The target is bacterial ribosome-binding factor A: MRFKRSEKVGDLIREEVSQILIRELKDPRIGFITITRVAVSDDLRAAKIYYSVFGGEREKEESFKGLESAKGYIKRELGRRVRLKYMPDITFVFDDSLEYSSHIEELLRGIKEKDGDG

The starting antibody Fv, numbered sequentially along each chain, is: VH: EVQLVQSGGDLVQPGGSLRLSCAVSGFTVSNYEMTWVRQAPGRGLEWVSLIGVLGSTSYADSVKGRFTISRDNSKNTLYLQMNSLRVEDTAVYYCARIEFAGNGAPYIDYWGQGTLVTVSS VL: DIQMTQSPSALSASVGDRVTITCQASQDVSNYFNWYQQKPGKAPKLLIYDTSKLHTGVPSRFSGGGSGTDFTFTISSLQPEDIATYYCHQTSSRQMTFGQGTKVELK

Backbone model:
Amino acid sequence: MRFKRSEKVGDLIREEVSQILIRELKDPRIGFITITRVAVSDDLRAAKIYYSVFGGEREKEESFKGLESAKGYIKRELGRRVRLKYMPDITFVFDDSLEYSSHIEELLRGIKEKDGDG
Amino acid sequence: EVQLVQSGGDLVQPGGSLRLSCAVSGFTVSNYEMTWVRQAPGRGLEWVSLIGVLGSTSYADSVKGRFTISRDNSKNTLYLQMNSLRVEDTAVYYCARIEFAGNGAPYIDYWGQGTLVTVSS
Amino acid sequence: DIQMTQSPSALSASVGDRVTITCQASQDVSNYFNWYQQKPGKAPKLLIYDTSKLHTGVPSRFSGGGSGTDFTFTISSLQPEDIATYYCHQTSSRQMTFGQGTKVELK
Repeated sequence: MRFKRSEKVGDLIREEVSQILIRELKDPRIGFITITRVAVSDDLRAAKIYYSVFGGEREKEESFKGLESAKGYIKRELGRRVRLKYMPDITFVFDDSLEYSSHIEELLRGIKEKDGDG
Repeated sequence: EVQLVQSGGDLVQPGGSLRLSCAVSGFTVSNYEMTWVRQAPGRGLEWVSLIGVLGSTSYADSVKGRFTISRDNSKNTLYLQMNSLRVEDTAVYYCARIEFAGNGAPYIDYWGQGTLVTVSS
Repeated sequence: DIQMTQSPSALSASVGDRVTITCQASQDVSNYFNWYQQKPGKAPKLLIYDTSKLHTGVPSRFSGGGSGTDFTFTISSLQPEDIATYYCHQTSSRQMTFGQGTKVELK
């Protein structure tokens, strides 16, 4: 039950950020991104907004710059749409690891998962 | 189950217009990048158009200014509006869904069944 | 635009043969490279994505490799059901492009 709150907030943020990008931003650098998932910390103070980009390294770099330049605006608009006690700090993270692919590779290698610092 | 069901193919004269439809089920059309790919009889595959989740569009040079990709989220349907049709636009048109690998590499994971458009005098 | 050149355009092989198809991109596409199978009258079907990853349900006799500009697709032991046309595909650009296709037939 408690773990579902951060997931529910994550799902809401994913939807609302996508709407903000569709309706409010006209930056061509971000036109072909997709918000894939949002990971919200248990205390609801931080959100990692994962995204994918159609294109190679140049397009990835341009998209990141576009998102970062718009971060302040996105955070303010998100605050108007999502009524939380605290608006989480947002970080845009390129989604370079689909859960299935990464999980399967770890299982095949027998890698111990306890070495991450996060 | 993911399905892409196409309709709207027809025989049209050069200069004519046609709208292709691709009704999807098993996923929400606006959550994925979607594409149209065509194949002239006896020929290979040719990319036509792409629409991103955010609604941005991209087109092959051969169709720019004549074709428009769009979607209707309330009907869960992708469209291709084709105007000023030419004989060389004759092809089977496929709608298809874009998915991303773990490193972000795009690929097409599901295709519609195809619909034939014939442009002939 | 990125041009994709497949070789050969057609080939004939016997059941059990190793079949190799190559595809060359006109510029570096990194690992943004896919392979599709198409049987007559049917839509294409994904076999390999991200250069070498098999799509769910694709037999292990299919494999892909390469990087940058030179890519390979291999059927380790041809089966009768593998008779089809195969297409390479790059997605490093939104102007994505396909190779011209390789028709694989039985001898």

Every structure and effect described here is a computed prediction, not a measurement.

The first candidate has glycine in place of heavy-chain Ser56 in CDR-H2 and tyrosine in place of light-chain Ser92 in CDR-L3. It ranks higher than the starting design and becomes the parent sequence. Heavy-chain Ser56 lies against target Gly31 and Phe32 and hydrogen-bonds to the Gly31 backbone. Glycine gives up that packing and forms a backbone-to-backbone hydrogen bond with Gly31. Light-chain Tyr92 keeps the serine's backbone hydrogen bond to target Gly56 and adds packing against it, while light-chain Tyr32 loses contact with target Gly55. A target glycine leaves backbone exposed for a ring to cover, which may help, but the gain cannot be assigned to either edit alone.

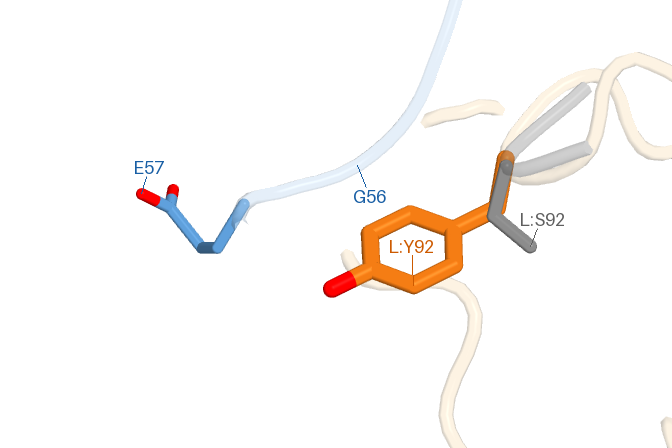
Tyrosine (new side chain, orange) in place of light-chain Ser92 (old side chain, gray), with target Gly56 and Glu57 in blue. Here and below, any dashes link polar atoms that lie close in one sampled model; the discussion ignores those that don't recur across predictions.

With proline in place of heavy-chain Val53 in CDR-H2, predicted affinity falls sharply. The valine rests against Thr34 on a target strand, whereas the proline variant cannot be placed on the target with confidence. Proline restricts the backbone and has no amide hydrogen, so it may distort the loop that also carries the contacts at heavy-chain positions 54 and 56.

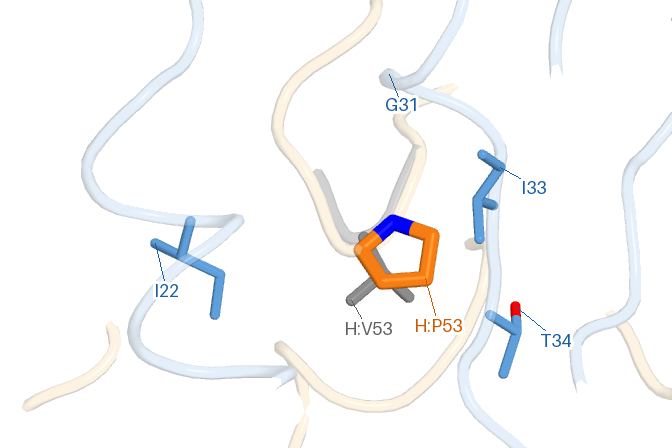
Proline in place of heavy-chain Val53, with target Ile22, Gly31, Ile33 and Thr34.

Leucine in place of heavy-chain Thr57, also in CDR-H2, leaves the ranking about level, and the parent sequence is kept. Both side chains only graze target Phe32. Extra hydrophobic surface helps mainly when it is buried, and this position seems too peripheral to bury it.

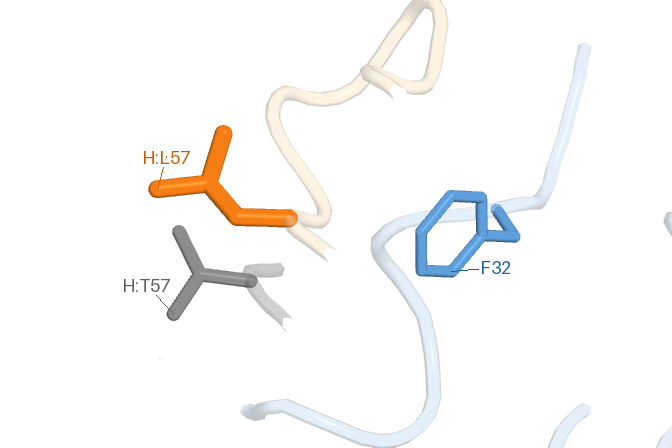
Leucine in place of heavy-chain Thr57, with target Phe32.

The next candidate, with leucine in place of heavy-chain Phe100 in CDR-H3, underperforms in silico. The phenylalanine packs against Phe54, which sits in a target loop and is surrounded by side chains from both antibody chains. Leucine loses this contact and makes only glancing ones with target Ser52, Leu98 and Tyr100. Although it is hydrophobic too, it apparently cannot stand in for the reach and flat face of the ring.

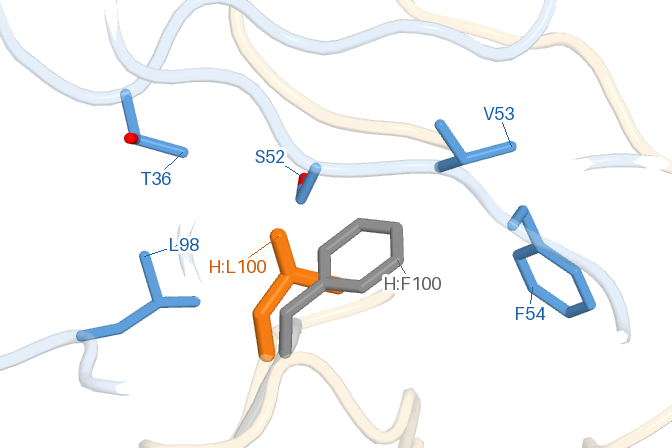
Leucine in place of heavy-chain Phe100, with target Thr36, Ser52, Val53, Phe54 and Leu98.

Tryptophan in place of heavy-chain Leu50 in CDR-H2 comes out far behind in the prediction. The leucine touches both Phe32 and Phe54 of the target, and with tryptophan no reliable binding arrangement emerges. The likely reason is crowding: a rigid double ring needs much more room than a leucine that already meets two aromatic side chains.

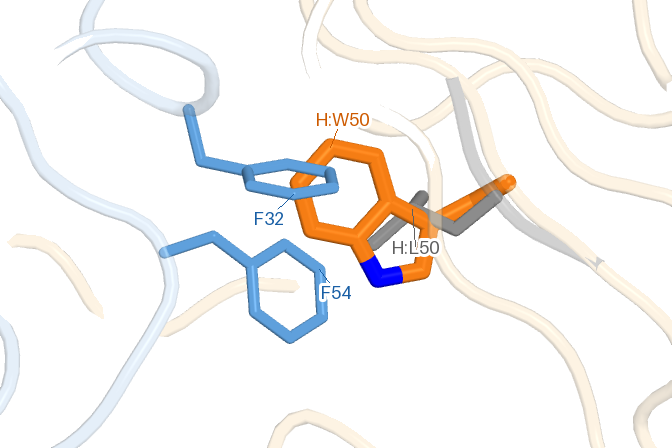
Tryptophan in place of heavy-chain Leu50, laid onto the parent's pose, with target Phe32 and Phe54.

Phenylalanine in place of light-chain Ser93 in CDR-L3 ranks lower than the parent sequence. The serine just brushes target Phe54. In the variant the antibody docks differently, and the new ring lies against target Tyr73. This contact belongs to another pose, so it is not an addition to the existing interface. The shift suggests that the original arrangement accommodates a large side chain here poorly.

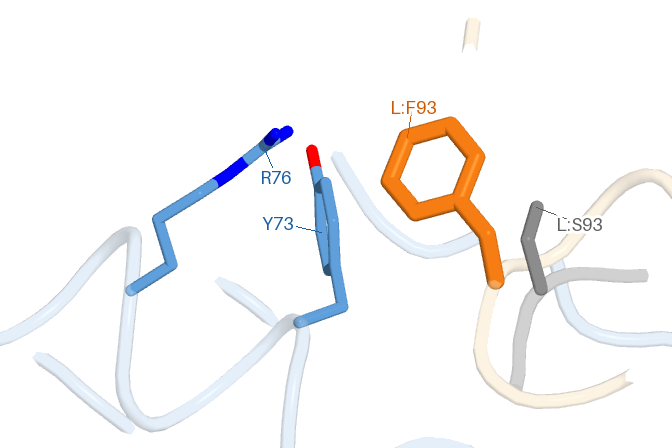
Phenylalanine in place of light-chain Ser93, with the parent laid onto the new pose and target Tyr73 and Arg76 shown.

Another candidate combines serine in place of heavy-chain Ala101 in CDR-H3 with isoleucine in place of light-chain Tyr32 in CDR-L1. The pair is predicted to impair binding. In the parent sequence, the alanine makes only faint contact with target Leu98 and Glu99, and the tyrosine hydrogen-bonds to target Lys60. The variant's placement is too uncertain to read new contacts from. Isoleucine has no polar side-chain group to offer the lysine, which is a plausible cost, but the serine may contribute as well.

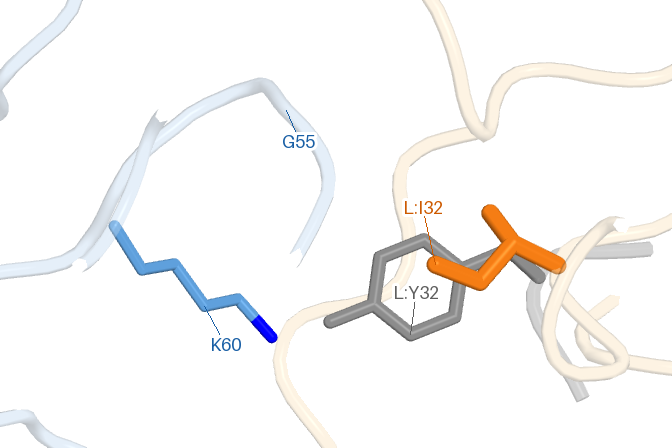
Isoleucine in place of light-chain Tyr32, with target Gly55 and Lys60.

With phenylalanine in place of light-chain Tyr92, predicted affinity is essentially unchanged, and the tyrosine stays. Both residues pack against target Gly56 and make the same backbone hydrogen bond to it. The edit removes only a hydroxyl, so that group appears dispensable, and whatever this position contributes probably comes from its ring and backbone.

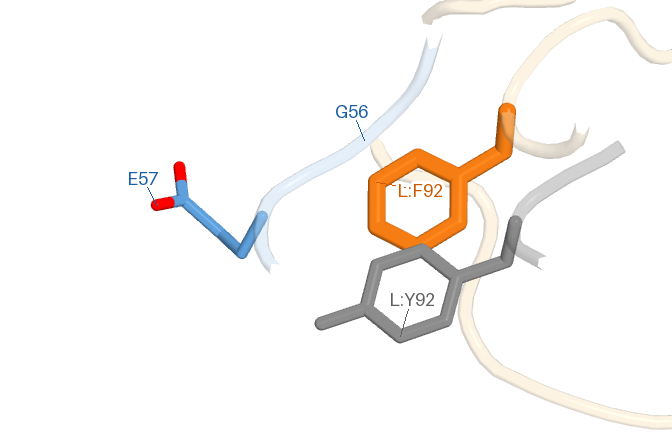
Phenylalanine in place of light-chain Tyr92, with target Gly56 and Glu57.

Arginine in place of heavy-chain Thr57, together with methionine in place of heavy-chain Pro106 in CDR-H3, ranks far lower. The threonine is only marginally in touch with target Phe32, while the proline packs against target Phe54. No dependable model of the complex results. Methionine exchanges a compact ring for a long, flexible side chain and could loosen the loop, and arginine brings bulk and charge to the rim. This candidate cannot separate the two effects.

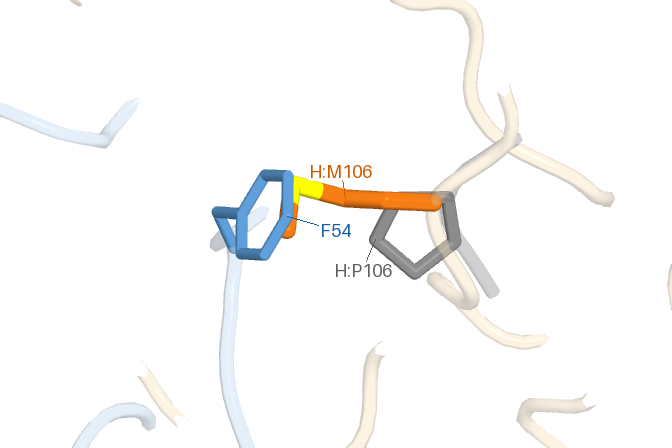
Methionine in place of heavy-chain Pro106, laid onto the parent's pose, with target Phe54.

Leucine in place of light-chain Ser93 underperforms by a wide margin in silico. The serine's light touch on target Phe54 gives way to a complex with no well-defined pose. Both larger hydrophobic residues tried here fare worse than serine, perhaps because the loop needs something small or polar between its contacting neighbours, light-chain Tyr92 and Arg94. A residue can matter even when it scarcely meets the target.

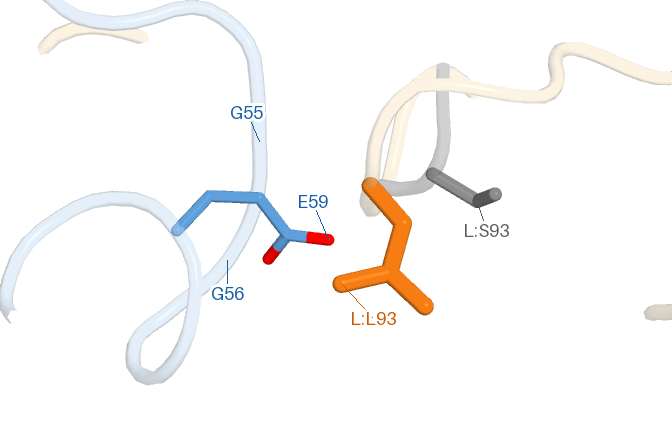
Leucine in place of light-chain Ser93, laid onto the parent's pose, with target Gly55, Gly56 and Glu59.

Glutamine in place of light-chain Met96 in CDR-L3 comes out ahead in the prediction, and this candidate becomes the parent sequence. Methionine and glutamine both pack against target Phe54, so the contacts do not explain the gain. Glutamine is similar in length but ends in a polar amide, which shows that not every neighbour of this target ring has to be hydrophobic.

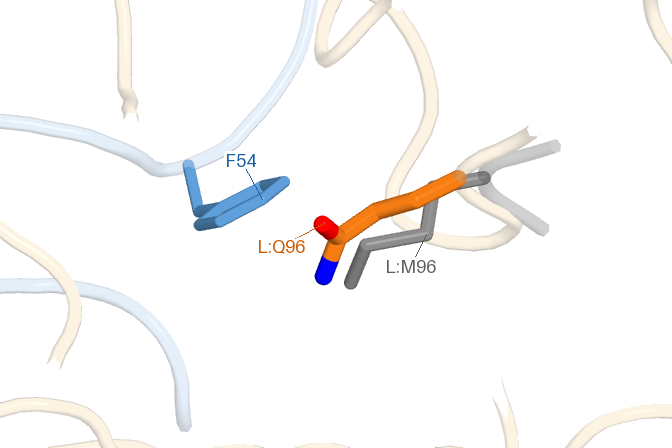
Glutamine in place of light-chain Met96, with target Phe54.

Predicted affinity falls steeply with phenylalanine in place of heavy-chain Pro106. The proline's packing against target Phe54 is not replaced by any identifiable ring-to-ring contact, because the variant has no trustworthy pose. Here the edit stands alone, so the loss can be traced to this position. Proline's compactness, its hold on the CDR-H3 backbone, or both seem to be needed, which also fits the earlier methionine result.

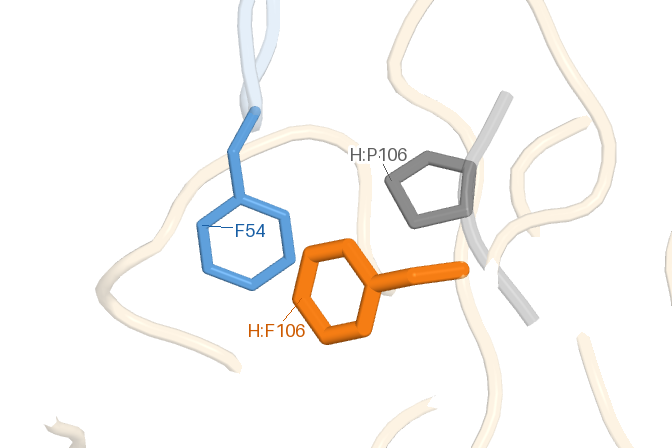
Phenylalanine in place of heavy-chain Pro106, with target Phe54.

Valine in place of heavy-chain Leu54 in CDR-H2 is predicted to improve binding and is carried into the parent sequence. The leucine touches target Leu21, Ile22 and Gly31, all in helices, and Ile33 on a strand. Valine keeps the helical contacts and no longer reaches Ile33. A shorter, branched side chain may sit more comfortably on this hydrophobic patch, although the contacts alone do not establish why. Touching more of the target is not always an advantage.

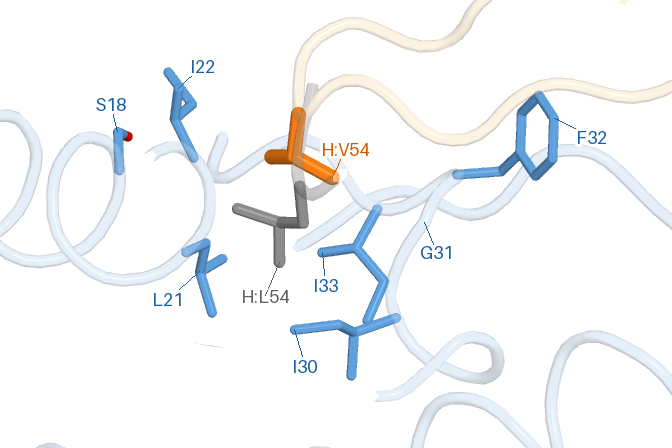
Valine in place of heavy-chain Leu54, with target Ser18, Leu21, Ile22, Ile30, Gly31, Phe32 and Ile33.

A candidate with methionine in place of heavy-chain Pro106 and tryptophan in place of light-chain Arg94 in CDR-L3 ranks far below the parent sequence. The proline lies against target Phe54. The arginine packs against target Phe32, Phe54 and Glu59 and hydrogen-bonds to the Phe54 backbone. With both replaced, the prediction settles on no clear arrangement. Tryptophan lacks arginine's flexibility and its positive charge near the glutamate, but every candidate without Pro106 does badly, so the tryptophan's own share is unknown.

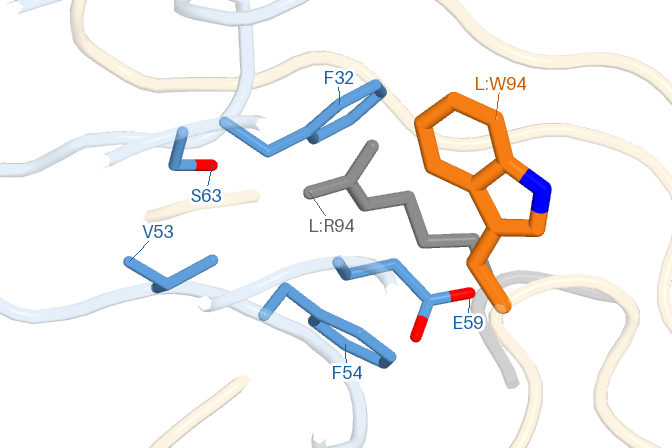
Tryptophan in place of light-chain Arg94, laid onto the parent's pose, with target Phe32, Val53, Phe54, Glu59 and Ser63.

The best design overall has valine in place of heavy-chain Leu54, glycine in place of heavy-chain Ser56, tyrosine in place of light-chain Ser92 and glutamine in place of light-chain Met96. It far outperforms the starting design in silico, and its interface is predicted with moderate confidence.

Its sequence is: VH: EVQLVQSGGDLVQPGGSLRLSCAVSGFTVSNYEMTWVRQAPGRGLEWVSLIGVVGGTSYADSVKGRFTISRDNSKNTLYLQMNSLRVEDTAVYYCARIEFAGNGAPYIDYWGQGTLVTVSS VL: DIQMTQSPSALSASVGDRVTITCQASQDVSNYFNWYQQKPGKAPKLLIYDTSKLHTGVPSRFSGGGSGTDFTFTISSLQPEDIATYYCHQTYSRQQTFGQGTKVELK

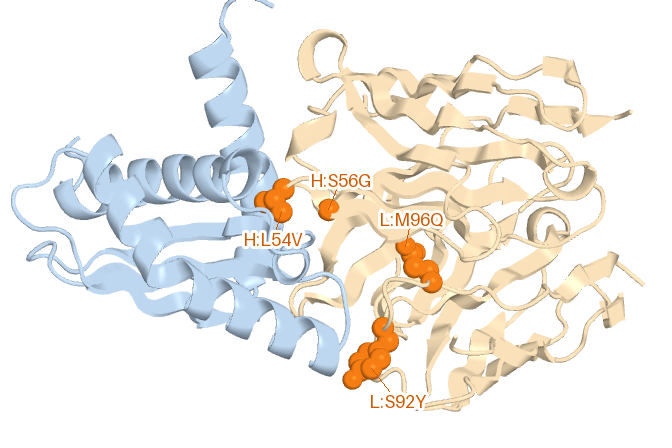
The whole final complex, with the target in pale blue, the antibody in pale orange and the side chains that differ from the start as orange spheres.

The predictions favor a binder that closely surrounds target Phe54. Heavy-chain Glu33, Leu50, Ile98, Phe100 and Pro106 do this together with light-chain Thr91, Arg94 and Gln96. Among the residues tried, the preferences are an aromatic ring at heavy-chain 100, leucine over tryptophan at heavy-chain 50, proline at heavy-chain 106 and glutamine over methionine at light-chain 96.

Beside this centre, heavy-chain Leu50 and Ser58 and light-chain Arg94 cover target Phe32. The predictions favor valine at heavy-chain 53 against target Thr34, and at heavy-chain 54 against target Leu21 and Ile22. The best design also makes backbone hydrogen bonds to two target glycines, from heavy-chain Gly56 to Gly31 and from light-chain Tyr92 to Gly56, with phenylalanine serving about as well as that tyrosine. The hydrogen bonds from light-chain Tyr32 to target Lys60 and from light-chain Arg94 to the target Phe54 backbone look worth keeping, though neither residue is tested alone.

The predictions disfavor added bulk at heavy-chain 50 and 106, large hydrophobic residues at light-chain 93 and proline at heavy-chain 53, and they show no benefit from leucine at the peripheral heavy-chain 57. Overall they favor modest, well-fitting side chains on loops that keep their shape.